Designing a minibinder against a MaoC-like dehydratase domain protein

The target is the N-terminal of MaoC-like dehydratase domain-containing protein from Betaproteobacteria.

Target sequence: MANKTWQFDDFQTGHRFPPSRYSIGAEDSDAFLRTFALGPIRAEPPAAAPTAGESRPVRPVHPTLVASFQPQHAAFAWPTGVLHAREKVRLTAPVYPGEALEATVGVKTKYEKNDRKFVVLEIVVRKLENGADALTVERTLVWPQ

Starting minibinder: DDDDELEESFRKFAKQAKKLKKKAKKGDLTDEEERLVDRFVRKVKSFRVEKDDDGGGFRVFKFEV

Here is the predicted structure of the unmutated complex.
């Protein structure tokens, strides 16, 4: 079985990559926050669990790290030399280290502009425990000329 | 507000990424820093963060080529 390295023409609008399941360990999360000197990000008020006298000492995972998984490549190899032109992010729930996540990735659209080629991916990250959306990312890739 | 907090966090990420690029040119990165810079920074030539006002809750964070 030969894996094809995908180029711009191989990405088709509506294509869906196999789902990816992952979690992010506390060590990796702490290293990211430390390296980029970042604080926690609040996605929603802790209306239920913390008000019951419970505290959460662990920090949430930064959305950049949450969205850093690589899609499954059962049918292709990811192209080299592709750059990130744009990233649109919506955080709808905090993600904590150790939570089981599932990411789905699809090709939302593709276009050409000024002799450069662009692919827009739509990424949705959900918590496996309850199916709740945590993060939606629209990632635009560009092929340099 | 959660949207403002997210925007500020991405702006700080961008600022720190630029500092780490400079540190990398001096050879001053730890192994941990080098791995994270390779993974998150070197695919992006510059960072620019913009707020998205289109009503869907999306925040536009551009990573310019």
């Amino acid at each position: 079985m030969a894996n094809k390295t995908w180029q711009f023409d191989d990405f088709q609008t509506g294509h869906r990559f196999p789902p990816s399941r992952y979690s992010i360990g506390a060590e990796d999360s702490d290293a990211f926050l430390r390296t980029f000197a970042l604080g926690p990000i609040r996605a929603e008020p802790p209306a239920a669990a913390p008000t019951a006298g419970e505290s959460r000492p662990v920090r949430p995972v930064h959305p950049t790290l949450v969205a850093s998984f690589q899609p499954q490549h059962a049918a292709f190899a990811w192209p080299t030399g592709v750059l990130h032109a744009r990233e649109k992010v919506r955080l709808t729930a905090p993600v904590y280290p150790g939570e089981a996540l599932e990411a789905t990735v699809g090709v939302k659209t593709k276009y050409e502009k000024n002799d450069r080629k662009f692919v827009v991916l739509e990424i949705v990250v959900r918590k496996l425990e309850n199916g709740a959306d945590a993060l939606t990312v629209e990632r635009t890739l560009v092929w340099p000329q | 507000d959660d949207d403002d907090e997210l925007e500020e966090s991405f702006r700080k990420f961008a600022k720190q990424a630029k500092k780490l690029k400079k540190k990398a040119k001096k050879g001053d990165l730890t192994d941990e820093e080098e791995r994270l810079v390779d993974r998150f920074v070197r695919k992006v030539k510059s960072f620019r963060v913009e707020k998205d006002d289109d009503g869907g809750g999306f925040r536009v964070f551009k990573f310019e080529v």

Every structure and binding outcome here is a computational prediction, and none comes from an experiment.

Trial 1 is F10S+V41E+F58R, and predicted affinity stands far below that of the starting design, our baseline. In the baseline, F10 on the binder's first helix rests against target H62 and V89, V41 on its second helix meets target F36, and F58 on its second strand lies along target K88 and R90. The variant cannot be placed reliably on the target. Making these hydrophobic side chains polar or charged probably removes too much at once.

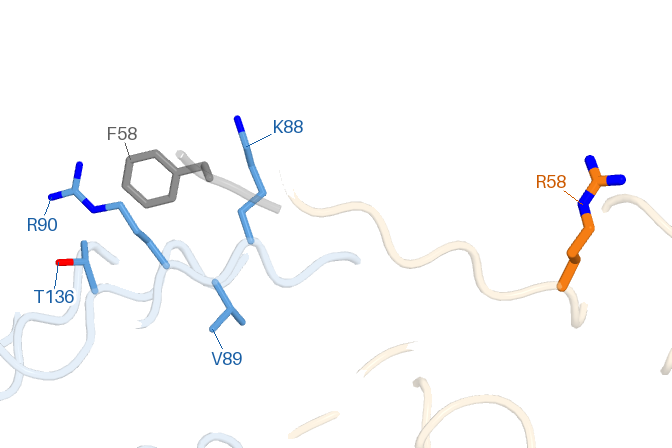
F58R near target K88, V89 and R90, with the variant overlaid on the baseline pose, the old side chain gray, the new one orange and target residues blue. In every panel, a dashed line is a polar contact in that particular model; some don't hold up in repeat predictions, and the text doesn't count them.

Trial 2 is F10M+A17F+G56Y, and per the model, binding moves downward. Binder F17 in the first helix gains a fuller contact with target F36, and Y56 in the second strand hydrogen bonds to target R90. But binder M10 only grazes target H62 and T64, while binder V41 and F58 lose target F36 and R90, respectively. The new rings may simply displace existing contacts.

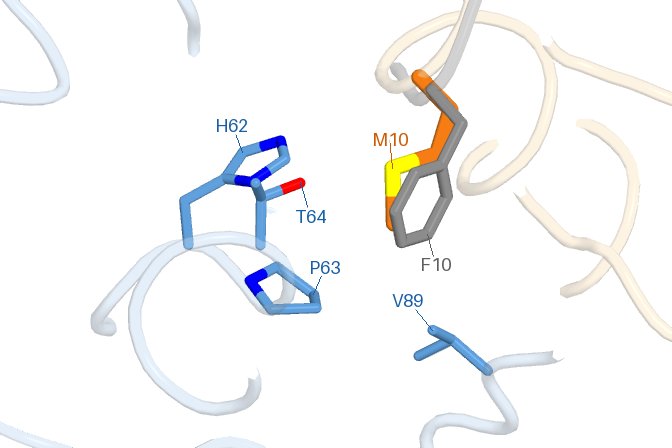
F10M beside target H62, P63, T64 and V89.

Trial 3 is E32R, and predicted affinity worsens. E32, on the binder's second helix, forms a salt bridge with target R34. Arginine finds another partner in target E27, but puts its positive charge beside that same R34. The new attraction apparently does not cover the cost.

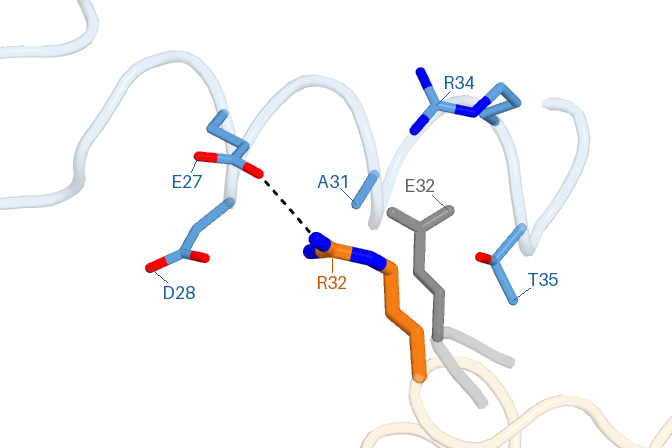
E32R among target E27, A31 and R34.

Trial 4 is F61Y, and when it is modeled, the complex is essentially unaffected. This binder strand position keeps its backbone hydrogen bond with target E87, while the tyrosine leans on that residue and hydrogen bonds to target T64. A hydroxyl gives up water to make such a bond, which may explain the even trade. The baseline keeps F61.

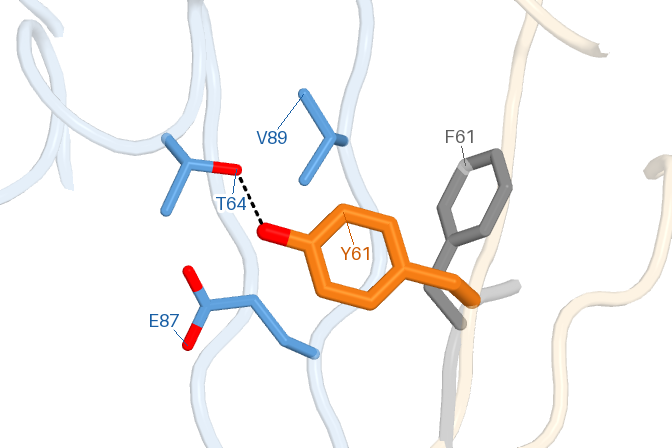
F61Y with target T64, E87 and V89.

Trial 5 puts F10Q+E64K+V65I in the binder and produces looser predicted binding. At the binder's tail, K64 has no lasting contact, and I65 touches target A85 and V142 instead of L83 and A85. Binder Q10 hydrogen bonds to target T64 but gives up the ring's contacts with target H62 and V89. That loss is a plausible cause, though it is not tested alone.

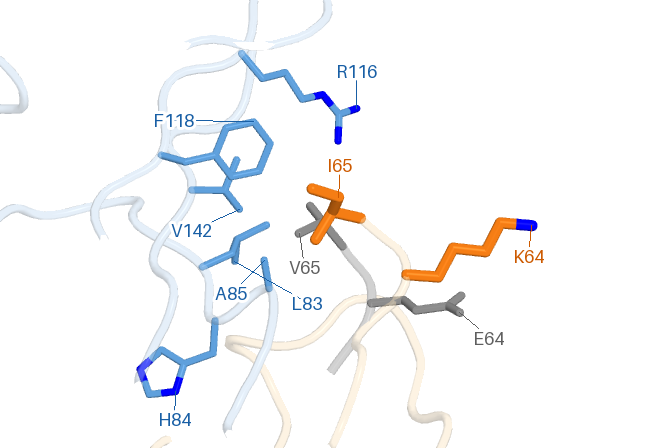
V65I and E64K near target L83, A85 and V142.

Trial 6 adds F58V, which is expected to make binding tighter. The phenylalanine lay against target K88 and R90, whereas valine makes a backbone hydrogen bond with target V89, originally the partner of binder R59. Binder L6 also reaches target V89. Valine's branched side chain favors strands, and it seems to let this one pair with the target in a register shifted by one residue. F58V joins the baseline.

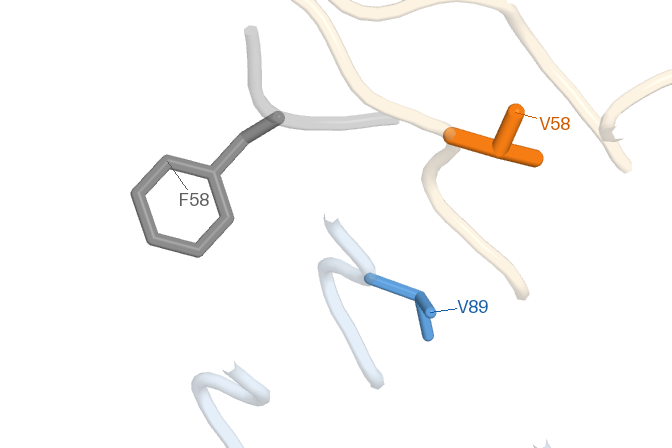
F58V beside target V89, with the previous binder overlaid on the new pose.

Trial 7 is F40H+V41L+G55L, and computed affinity stands about level with the baseline. On the binder's second helix, H40 holds on to target F32 and L65 but not T64 and S68, and L41 still meets target F36. Binder loop position 55 bonds to target R90 through its backbone, which leucine preserves. Much of the interface survives, but the mutations are not kept.

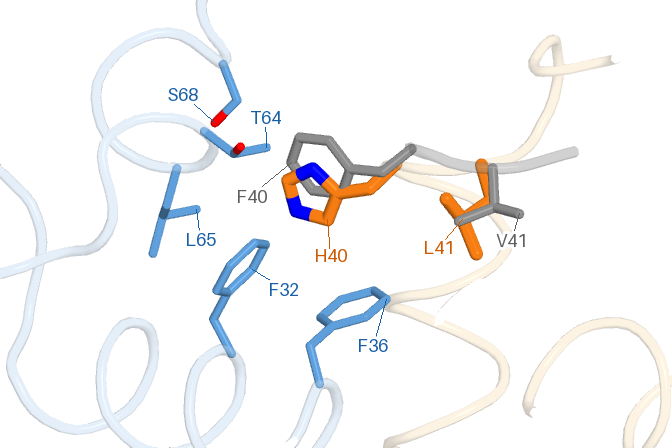
F40H and V41L with target F32, F36, T64, L65 and S68.

Trial 8 is V60I, and modeled binding moves neither up nor down to any real degree. The binder's strand keeps its backbone hydrogen bond to target E87, and the larger side chain adds a contact with target V89. Either branched residue seems to serve, and V60 stays.

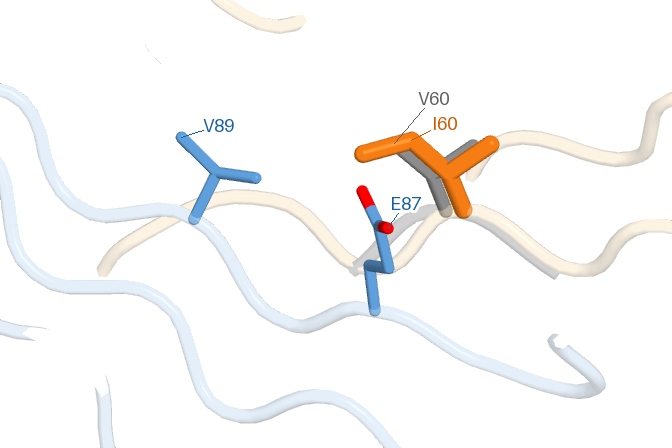
V60I next to target E87 and V89.

Trial 9 is K12Q+L36M+F61D, and predicted affinity improves. Binder F61, which in this baseline rests against target R86, becomes an aspartate that forms a salt bridge with it. On the binder's helices, Q12 keeps target L38 and adds a hydrogen bond to the backbone of target A37, while M36 covers target A31, F32, T35 and F36 as leucine did. Binder R39 also trades its hydrogen bond to target S68 for a salt bridge with target D28, although binder D52 loses its bridge to target K88. Better charge pairing is a reasonable explanation, but the credit cannot be divided. All three mutations enter the baseline.

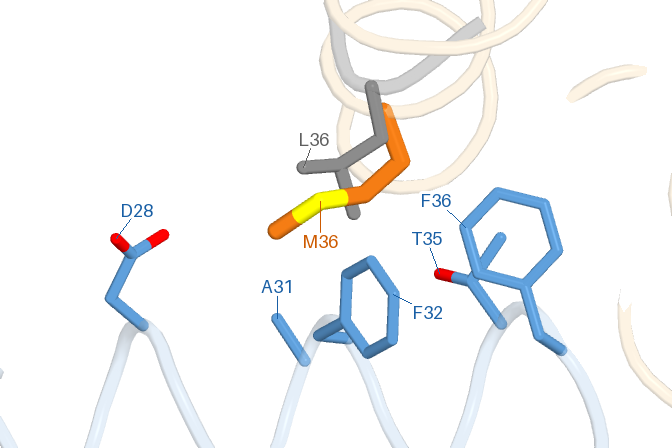
L36M against target A31, F32, T35 and F36.

Trial 10 is R39K+F40M+D61E, and the modeled complex is greatly destabilized. Binder K39 and E61 fail to keep the salt bridges to target D28 and R86, though bridges appear at binder R35 and D52. Binder M40 touches the same target residues as phenylalanine, but a flexible chain may fill that space less well than a ring. Conservative swaps can evidently be costly together.

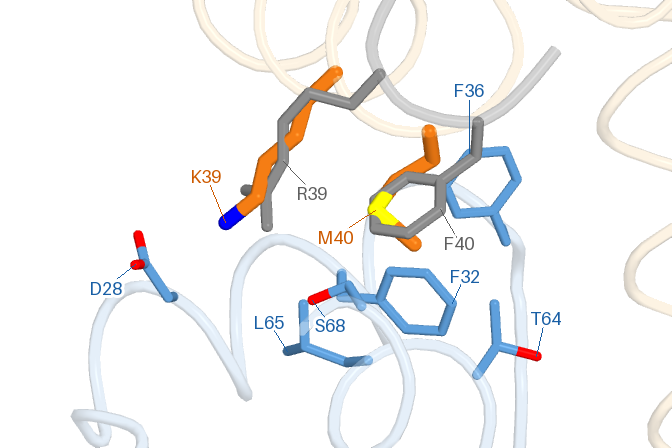
F40M and R39K with target D28, F32, F36, L65 and S68.

Trial 11 puts E32R+V41I+K62R in the binder and produces roughly equivalent predicted binding. Binder I41 still meets target F36, and R62 preserves a backbone bond to target A85 and a salt bridge to target E87. Binder R32 again sits by the like charge of target R34, but now hydrogen bonds to target T35, which may soften the penalty seen in trial 3. The baseline is unchanged.

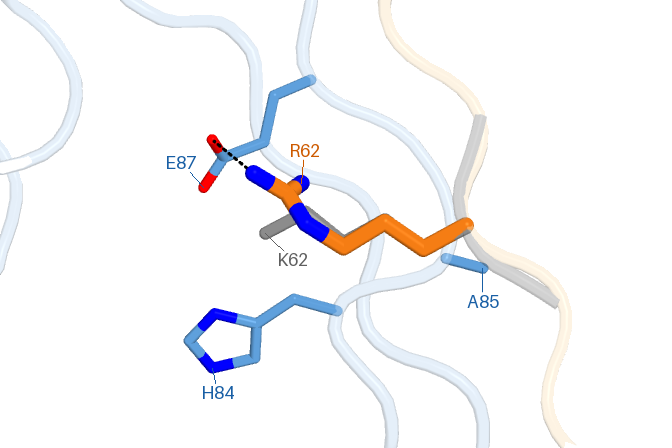
K62R alongside target H84, A85 and E87.

Trial 12 adds F10N+Q16M+R59Y, which is expected to weaken binding. Binder M16 keeps glutamine's contacts with target F36 and A37. On the binder's strand, Y59 removes a like charge near target R86 but mostly loses touch with it and with target K88. Binder N10 only brushes target H62 and T64, and neighboring L6 comes away from target V89 and L91. Lost packing seems to outweigh any relief from repulsion.

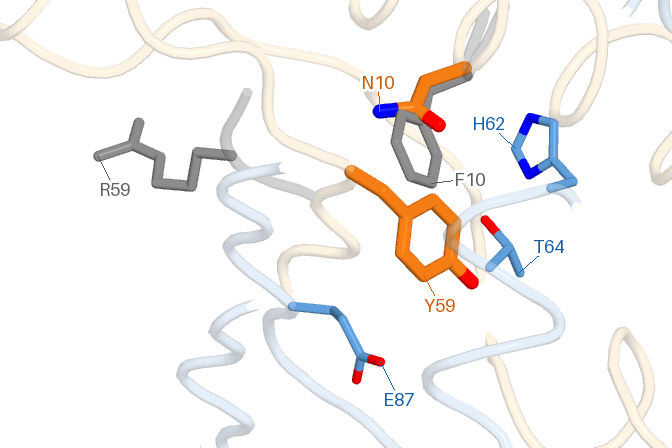
R59Y and F10N near target H62, T64 and E87, with the previous binder overlaid on the new pose.

Trial 13 is S9E, and predicted affinity stands far below the baseline. The small serine on the binder's first helix tucks against target I41 and hydrogen bonds to target H62. Glutamate still engages the histidine but loses the isoleucine. Binder E5 also lets go of target I41 and R42, and binder Q12 loses its bond to target A37. A longer, charged side chain probably unsettles the way this helix sits.

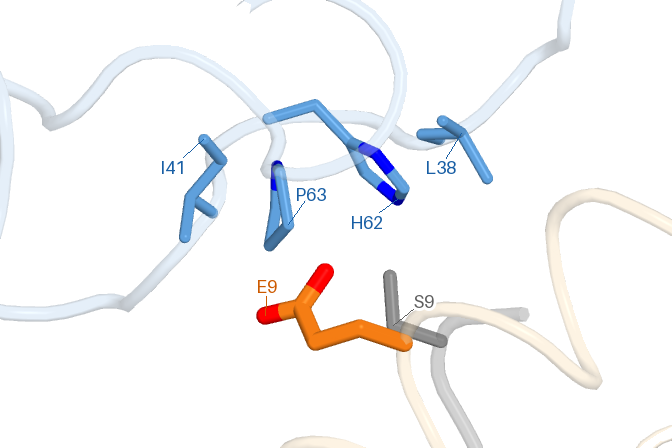
S9E among target L38, I41, H62 and P63.

Trial 14 is R39K+E64H+V65Q, and per the model, binding moves upward. Binder K39 gives up the salt bridge to target D28. In the binder's tail, H64 touches target L83 as glutamate did, and position 65 has no lasting contact either way. Binder K62 gains target H84, but the contacts do not really explain the improvement. The mutations are carried forward, and they suggest that R39K alone does not account for trial 10.

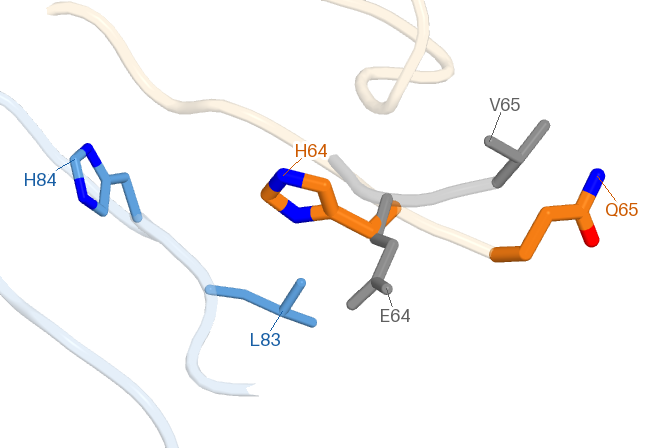
E64H and V65Q near target L83 and H84.

Trial 15 is D2K+F13Y+G55Q, and predicted affinity is about maintained. Y13 on the binder's first helix lies against target F32 and F36 just as phenylalanine does. Binder K2 and Q55 now only skim target R42 and R90, respectively, while binder H64 picks up target H84. The aromatic contact seems to tolerate a hydroxyl, and the baseline stays as it is.

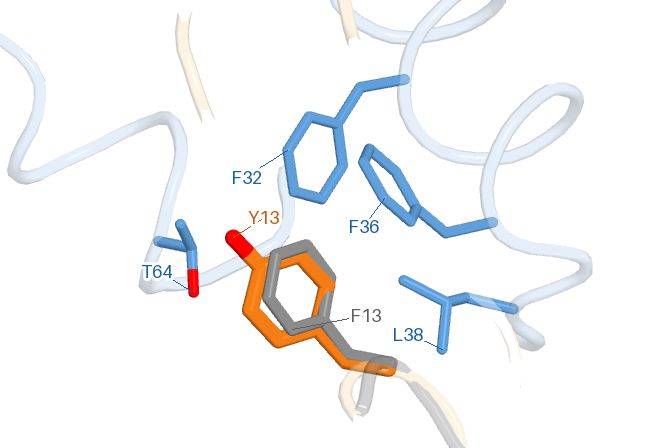
F13Y with target F32, F36, L38 and T64.

Trial 16 is E5D, and when it is modeled, the complex is about as stable as before. E5, early in the binder's first helix, touches target I41 and hydrogen bonds to the backbone of target R42. The shorter aspartate holds neither, so those contacts probably contribute little. E5 is retained.

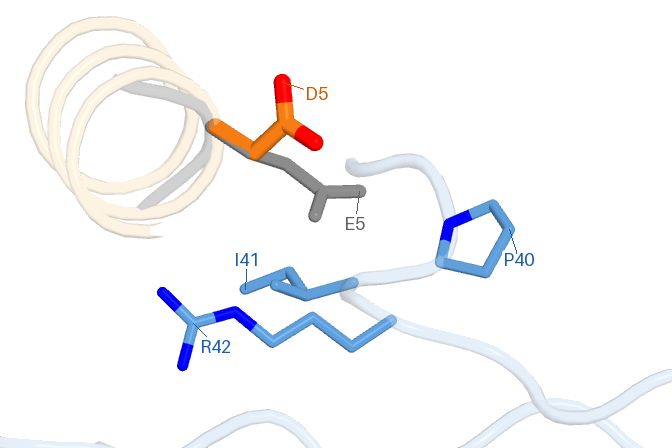
E5D beside target P40, I41 and R42.

Trial 17 puts Q16F+E33P+F40K in the binder and produces far looser predicted binding. In the baseline, binder Q16 meets target F36 and A37, E33 grazes target T35, and F40 nestles among target F32, T64, L65 and S68. The variant has no dependable placement, so its contacts are unknown. A charge in that largely nonpolar patch and a proline in the second helix are both plausible causes.

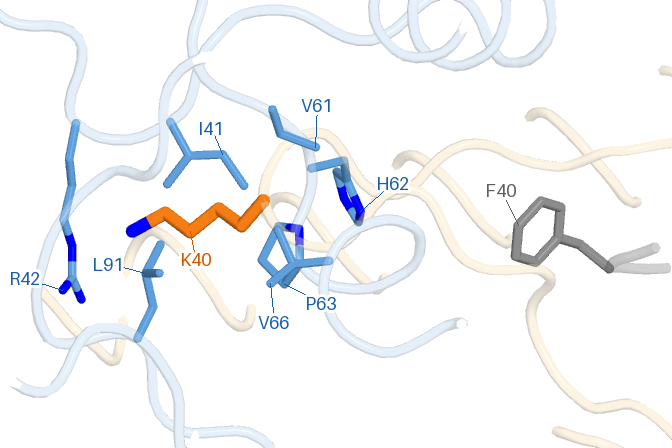
F40K with the variant overlaid on the baseline pose, showing target I41, R42, H62, P63 and L91.

The best design overall is the baseline from trial 14, which carries K12Q+L36M+R39K+F58V+F61D+E64H+V65Q. It is predicted to bind far better than the starting design, with a confidently modeled interface.

Final sequence: DDDDELEESFRQFAKQAKKLKKKAKKGDLTDEEERMVDKFVRKVKSFRVEKDDDGGGVRVDKFHQ

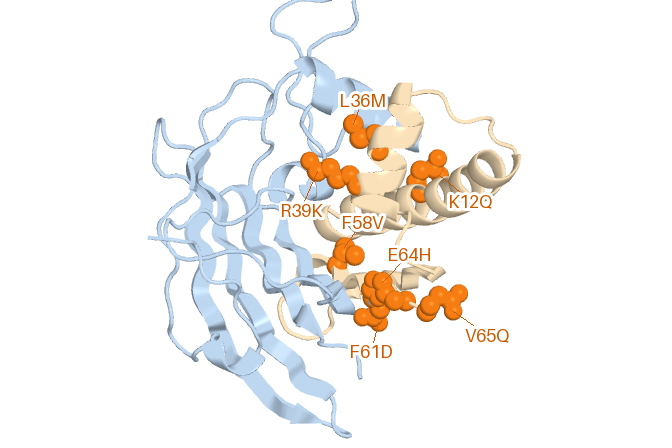
The whole final complex, with the target pale blue, the binder pale orange and side chains that differ from the start as orange spheres.

For this target, the predictions favor a binder that combines helical packing with strand pairing. Binder positions 13, 20, 36, 40 and 41 cover the patch around target F32 and F36 with hydrophobic side chains. A ring seems preferable at binder position 40, where histidine is tolerated but the methionine and lysine variants fare far worse. Near target I41 and H62, the favored binder residues are a small serine at 9 and phenylalanine at 10. Every replacement of F10 comes with weaker predicted binding, although positions 10 and 40 change only in combination with others.

Along the binder's strand, the predictions favor valine at 58, valine or isoleucine at 60, and backbone pairing from 58, 60 and 62 to target V89, E87 and A85. The best design also sets binder D61 against target R86 and binder E32 against target R34. The predictions argue against glutamate at binder position 9 and, less directly, against losing the ring at 10, placing charges at 40 or 41, or putting proline in the second helix.